A leucine sat on a helix of D,D-heptose 1,7-bisphosphate phosphatase, offering its greasy side chain to a 63-residue minibinder.

Our target was this sequence: MSADQKLYDTLFLDRDGVINKKIDYGYVLKIDDIEILKGVPDFLLKIKSSFRRIVIVTNQRCVGRKLISISTLEVINTKINSLTGNYIDRFYVCPHLSEENCNCRKPKIGLFLQALRDYPIDFENSWMVGDSETDLIPAKQLGIKSVFISKSSSVYADITVPSIVNLLTVFDKQS

The binder started as: MSEEEKIEAIERFLENLAIILAYFEEEFKKAEGASEETREELEQMKQEALENLVEFLLRKLNQ

Modelled complex:
Amino acid sequence: MSADQKLYDTLFLDRDGVINKKIDYGYVLKIDDIEILKGVPDFLLKIKSSFRRIVIVTNQRCVGRKLISISTLEVINTKINSLTGNYIDRFYVCPHLSEENCNCRKPKIGLFLQALRDYPIDFENSWMVGDSETDLIPAKQLGIKSVFISKSSSVYADITVPSIVNLLTVFDKQS
Amino acid sequence: MSEEEKIEAIERFLENLAIILAYFEEEFKKAEGASEETREELEQMKQEALENLVEFLLRKLNQ
């Protein structure tokens, strides 16, 4: 299909817990902390032709805590992209502490609006994939279809799966 | 597009427009007292987001 006739518009992905392993009570602070979740590179390779674009929307409180700089985070995100095939078009990051009451930290919609600033997004033909309800709430608000990576259900999720690789059959629907 | 489909597209656009306007209204309140540069960046983000929302609607209506 041509780029203008993709099956879906935008795939929004959380980073930690979806692309790379989430660190309990901690953060990915350096290259050596990165552990790509099993099946993610193959998943992205197989679904990239179905989406007009793939972007990350991620809360990174570690920057606000001064544990790493924004430039170090960019190095980490670039490495994550390279380890998963370089299919991610943009990273949208909230660097703030929860206490800063910023405009971008999920479940607020600011990161999705940063993406809308860059692209004329069809929200209704887009998907959000996350492992927390904070990912699903802004998606539901904007009319973006949502996937919960979890063993538990959520009222905010359109689909719940235990692993991102279970989405291959969902996103490969044509006609 | 049927007339009903056009109405649905416009209704969805209006819903998202209301959400986006409310979001930026709150952000401008938070930016009271911020630098002129910061306030100008917020205004530019609003304008570009709204322009892209409109662009998508117009493309959909012209299908």

That leucine was the target's Leu113, and both binder helices lay against it. Every structure and outcome here was computed rather than measured, so experiments might tell a different story.

## Trial 1

We began with the binder's isoleucine 19 to tyrosine and asparagine 52 to serine. Predicted binding was far looser than at the start. Ile19 had touched the target's Gln141, while Asn52 had hydrogen-bonded to the target backbone at Leu116 and Arg117. No reliable placement emerged, and neither swap could be blamed alone.

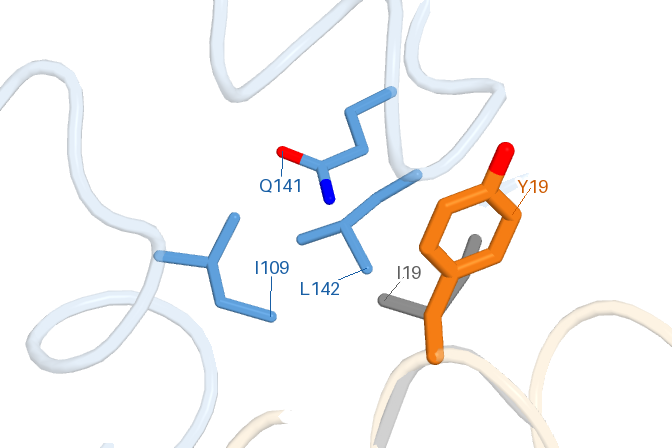
Isoleucine 19 (gray) to tyrosine (orange), laid onto the earlier pose beside target Ile109, Gln141 and Leu142 (blue). Each close-up shows one of several predicted models, with close polar atoms joined by dashes; the text counts only contacts that most of the models share.

## Trial 2

With glutamate 48 to glutamine, the starting design was predicted to be far outperformed. The side chain still rested against target Arg117 but lost its salt bridge, so the contacts did not explain the gain. Gln48 was carried forward.

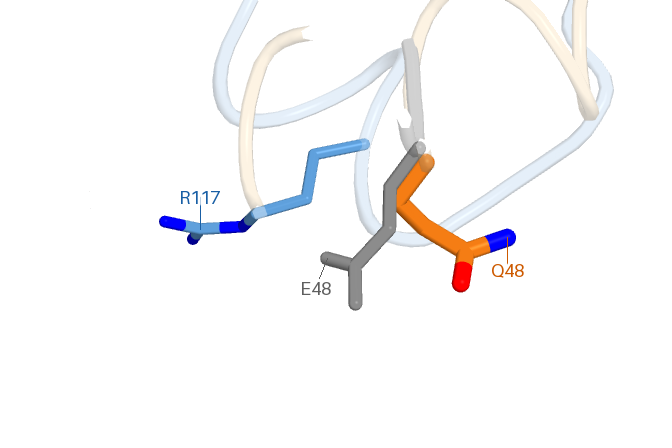
Glutamate 48 to glutamine, beside target Arg117.

## Trial 3

Alanine 49 to leucine with asparagine 52 to valine gave a much weaker predicted hit than the best design so far. Both original residues had met target Leu116, and the variant could not be placed confidently. Leucine may have crowded that spot, and valine's side chain could not hydrogen-bond.

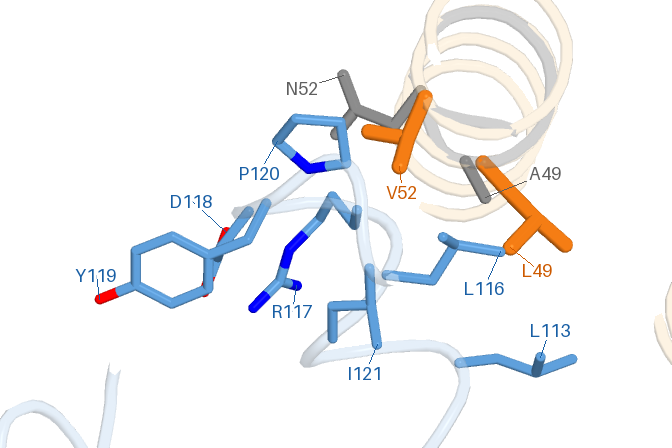
Alanine 49 to leucine and asparagine 52 to valine, on the earlier pose near target Leu116 and Arg117.

## Trial 4

Next came glutamine 48 to arginine and glutamate 55 to lysine, with predicted binding on par. The binder shifted: position 48 moved from target Arg117 to Leu116 and Pro120, while position 55 traded target Pro120 for a salt bridge with Asp122. The binder's Arg12 lost its own bridge, perhaps offsetting this. Neither swap stayed.

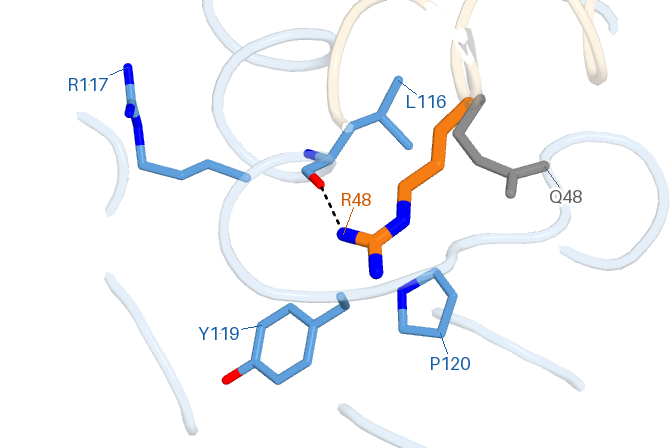
Glutamine 48 to arginine near target Leu116 and Pro120, with the old binder laid onto the new pose.

## Trial 5

Against asparagine 52 to tyrosine, the best design so far remained much the better predicted binder. The ring lay against target Leu113, Gln114 and Arg117 in a shifted pose, without the backbone hydrogen bonds. Added bulk apparently could not replace them.

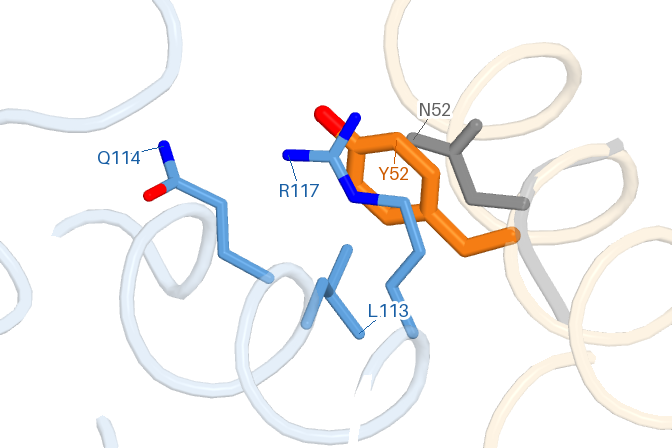
Asparagine 52 to tyrosine near target Leu113, Gln114 and Arg117, with the old binder superimposed.

## Trial 6

The binder with isoleucine 20 to valine and asparagine 52 to serine was modelled as a far weaker hit. Valine only grazed target Leu113, where isoleucine had packed. Serine kept the hydrogen bond to target Leu116 but lost the one to Arg117. Either shortening could have mattered.

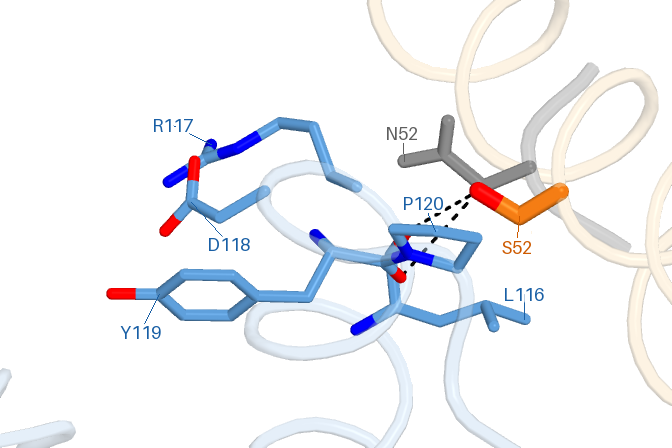
Asparagine 52 to serine, beside target Leu116 and Arg117.

## Trial 7

Arginine 12 to histidine left expected binding about level. Histidine still leaned on target Glu124 without arginine's salt bridge, suggesting that the bridge itself was dispensable. The design kept Arg12.

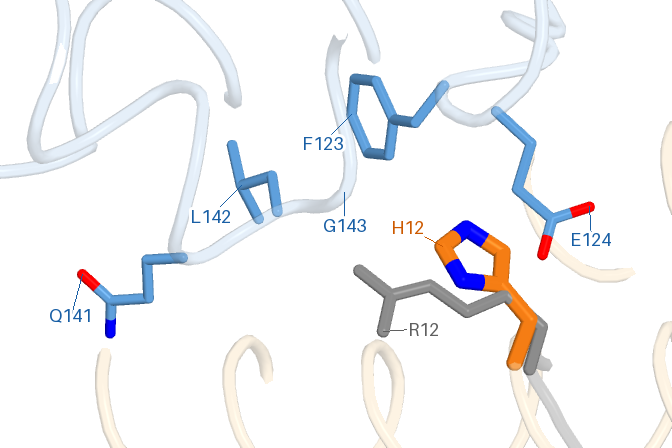
Arginine 12 to histidine, near target Glu124 and Gln141.

## Trial 8

When asparagine 52 to serine went ahead alone, the best design so far was predicted to bind far better than the variant. Serine again missed the target's Arg117 backbone, along with Tyr119 and Pro120, and the binder's Ile19 and Met45 also lost contacts. This swap sufficed for a large loss, probably through serine's shorter reach.

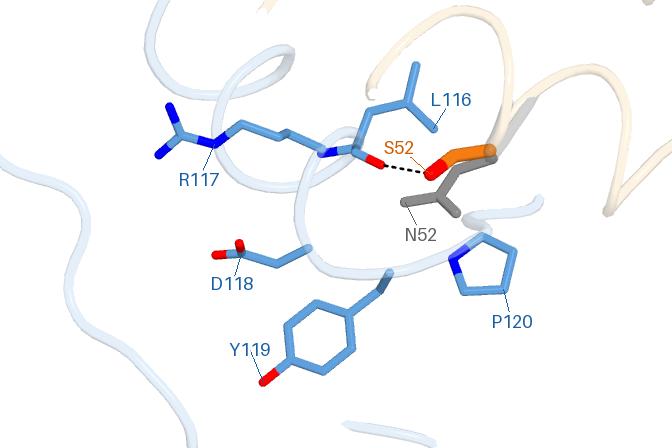
Asparagine 52 to serine, with target Leu116, Arg117, Tyr119 and Pro120.

## Trial 9

Methionine 45 to tyrosine with alanine 49 to valine made a much weaker computed hit. Flexible methionine had spanned target Leu113, Gln114 and Arg117, whereas tyrosine reached only the last. Valine added target Leu113 to alanine's contact with Leu116. These stiffer or bulkier shapes may have fitted poorly, though their effects were not separated.

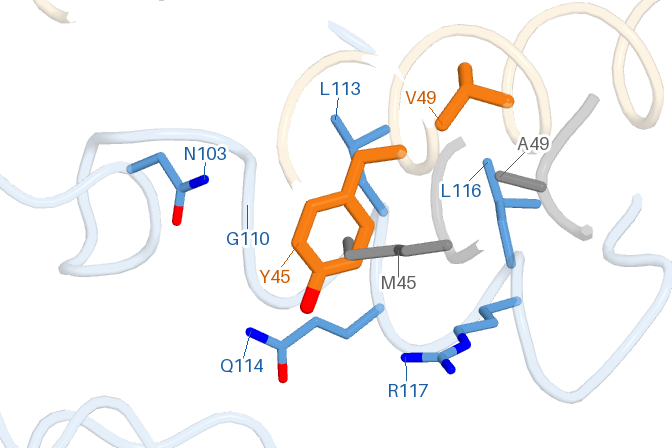
Methionine 45 to tyrosine and alanine 49 to valine, against target Leu113, Leu116 and Arg117.

## Trial 10

After arginine 12 to aspartate, modelled binding was far looser. The binder sat differently, and position 12 lost target Glu124 without finding a lasting partner. A short, negative side chain plausibly suited that glutamate poorly.

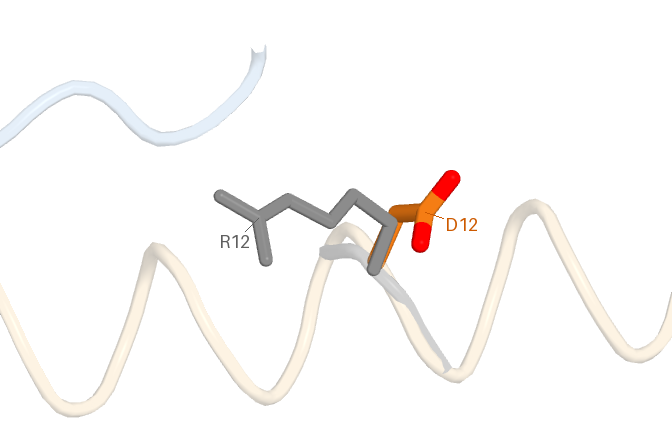
Arginine 12 to aspartate, with the old binder laid onto the new pose.

## Trial 11

With phenylalanine 56 to lysine, the best design so far was matched in predicted binding. Lysine kept the contact with target Asp122 and added Ile121, while binder Lys60 formed a salt bridge to target Glu124. The aromatic ring seemed optional, but the swap was not kept.

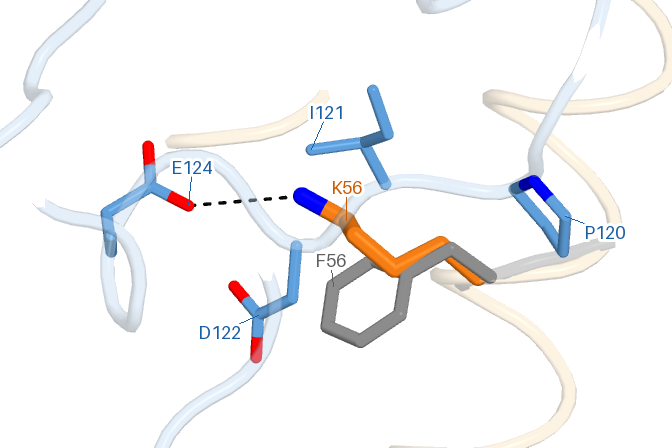
Phenylalanine 56 to lysine, beside target Ile121 and Asp122.

## Trial 12

The binder carrying arginine 12 to threonine was a far weaker predicted hit, with no dependable pose. Threonine brought no negative charge, so repulsion could not explain this loss. Perhaps it covered target Glu124 less well than arginine or histidine had.

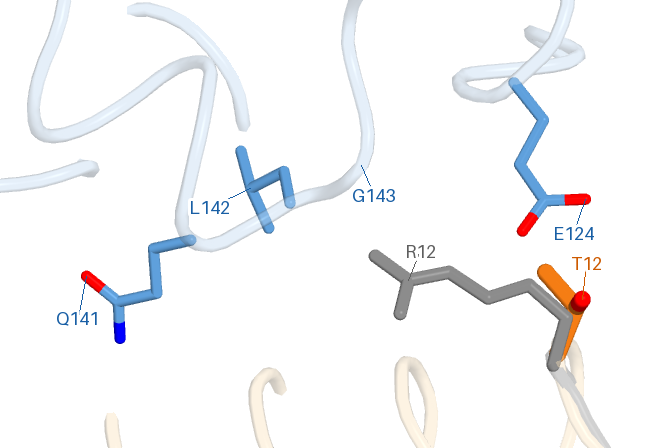
Arginine 12 to threonine, on the earlier pose near target Glu124.

## Trial 13

Asparagine 52 to tryptophan loosened computed binding greatly. The binder took another pose, with the ring on target Leu113, Gln114 and Arg117 and the backbone hydrogen bonds gone. Like tyrosine, it seemed too large for asparagine's niche.

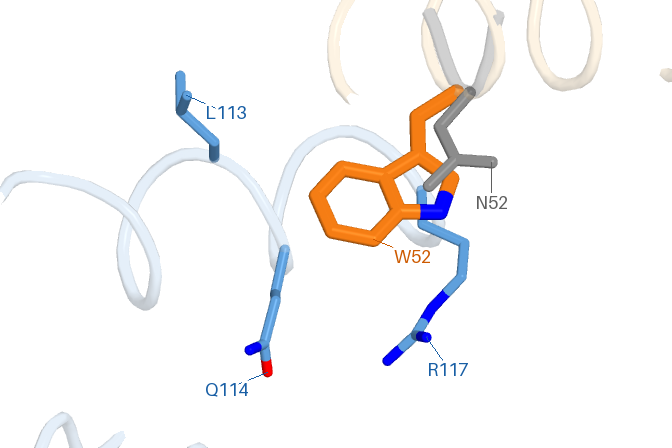
Asparagine 52 to tryptophan near target Leu113, Gln114 and Arg117, with the old binder superimposed.

## Trial 14

Against asparagine 52 to glutamine plus lysine 60 to valine, the best design so far remained much the stronger modelled binder. The pose changed, and neither new residue held steady contact. Since Lys60 had only brushed target Asp122, glutamine's extra length was the likelier cause, though it was not tested alone.

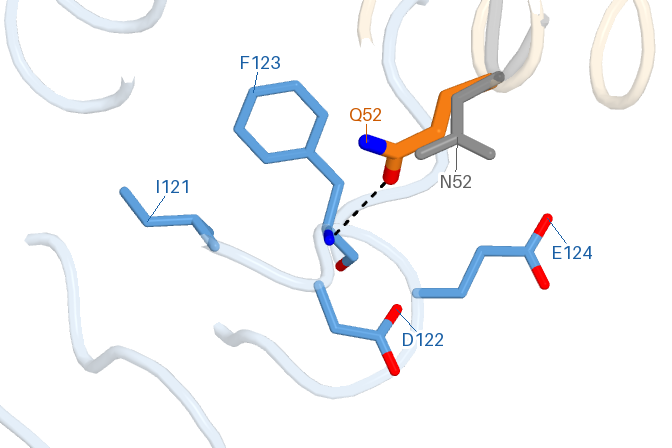
Asparagine 52 to glutamine near target Ile121 and Asp122, with the old binder superimposed.

## Trial 15

Arginine 12 to glycine with tyrosine 23 to histidine produced a far weaker predicted hit. Arg12 had paired with target Glu124, and Tyr23 had covered target Asn103, Ile109, Gly110 and Leu113. No trustworthy pose remained. Glycine removed a side chain and may have destabilized the helix, but the swaps came together.

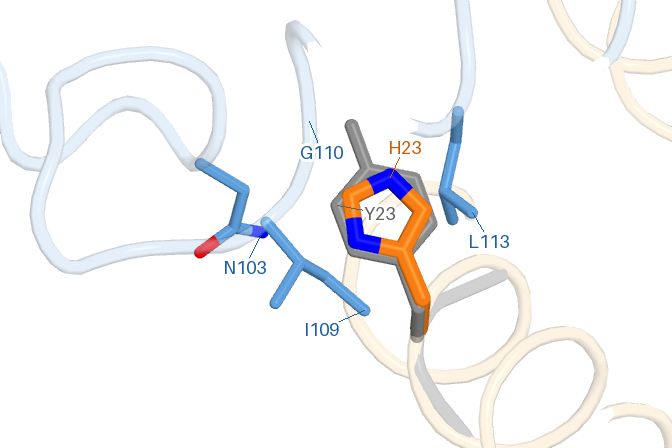
Tyrosine 23 to histidine, on the earlier pose near target Asn103, Ile109 and Leu113.

## Trial 16

For arginine 12 to alanine and lysine 30 to tyrosine, expected binding was looser. Alanine still touched target Glu124, without the salt bridge. Tyrosine exchanged lysine's hydrogen bonds to target Asn101 and Asn103 for one to the Glu100 backbone. Removing a positive charge near target Lys108 apparently did not offset the losses.

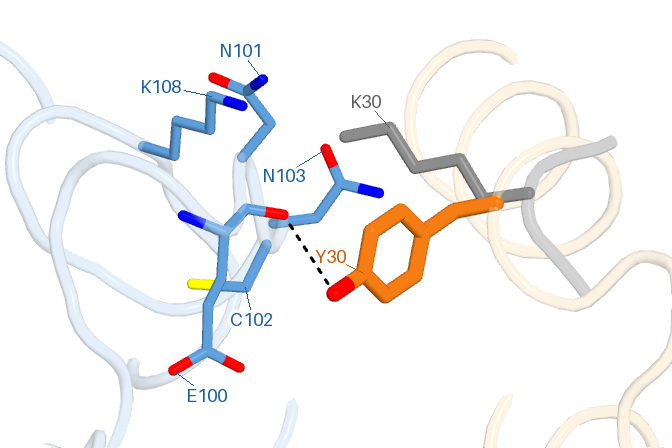
Lysine 30 to tyrosine, beside target Glu100, Asn101 and Cys102.

## Trial 17

With tyrosine 23 to histidine and phenylalanine 56 to histidine, the best design so far was predicted to be outperformed. His23 let go of target Gly110 but held Asn103, Ile109 and Leu113. His56 added a hydrogen bond to target Asp122, which phenylalanine had merely touched. That bond may have helped, though neither swap was isolated. Both were kept.

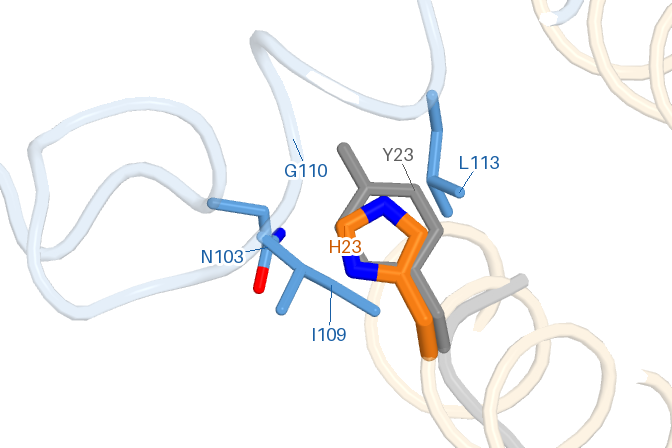
Tyrosine 23 to histidine, against target Asn103, Ile109 and Leu113.

## Trial 18

Isoleucine 19 to aspartate with glutamate 55 to phenylalanine gave a much weaker computed hit. The old side chains had rested on target Gln141 and Pro120 respectively, and the variant found no convincing placement. Burying a charge at position 19 was one possible cause.

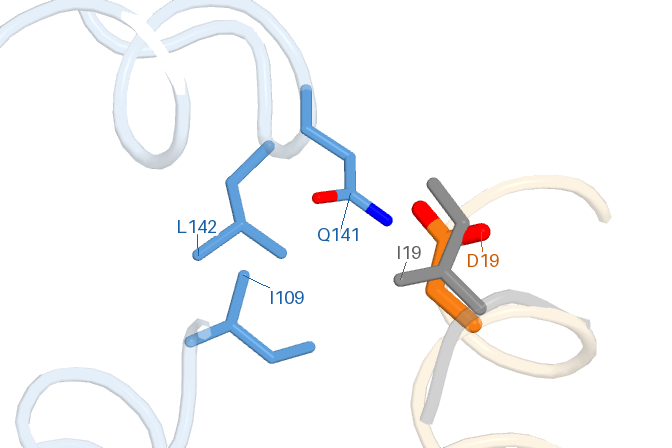
Isoleucine 19 to aspartate, on the earlier pose near target Ile109, Gln141 and Leu142.

## What the predictions favored

The overall best came from trial 17. It carried Gln48, His23 and His56, and was predicted to bind far better than the start, with a confidently modelled interface.

Its sequence was: MSEEEKIEAIERFLENLAIILAHFEEEFKKAEGASEETREELEQMKQQALENLVEHLLRKLNQ

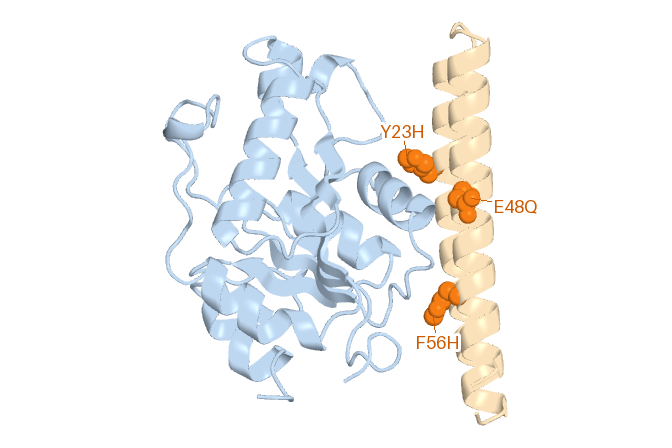
The final complex, with the target pale blue, the binder pale orange and the changed side chains as orange spheres.

So what did this target want? The predictions favored nonpolar cover for its Leu113 and Leu116, supplied by the binder's Ile20, Met45, Ala49 and Leu53, with binder Ile19 against target Gln141. Most consistently, they favored asparagine at binder position 52, whose small amide reached the target backbone at both Leu116 and Arg117.

Elsewhere on the binder, they preferred neutral glutamine to glutamate at 48, and arginine or histidine at 12, facing target Glu124. Histidines at 23 and 56 were favored as a pair. They argued against short side chains at 12, against enlarging 45 and 49 together, and against every replacement tried for Asn52.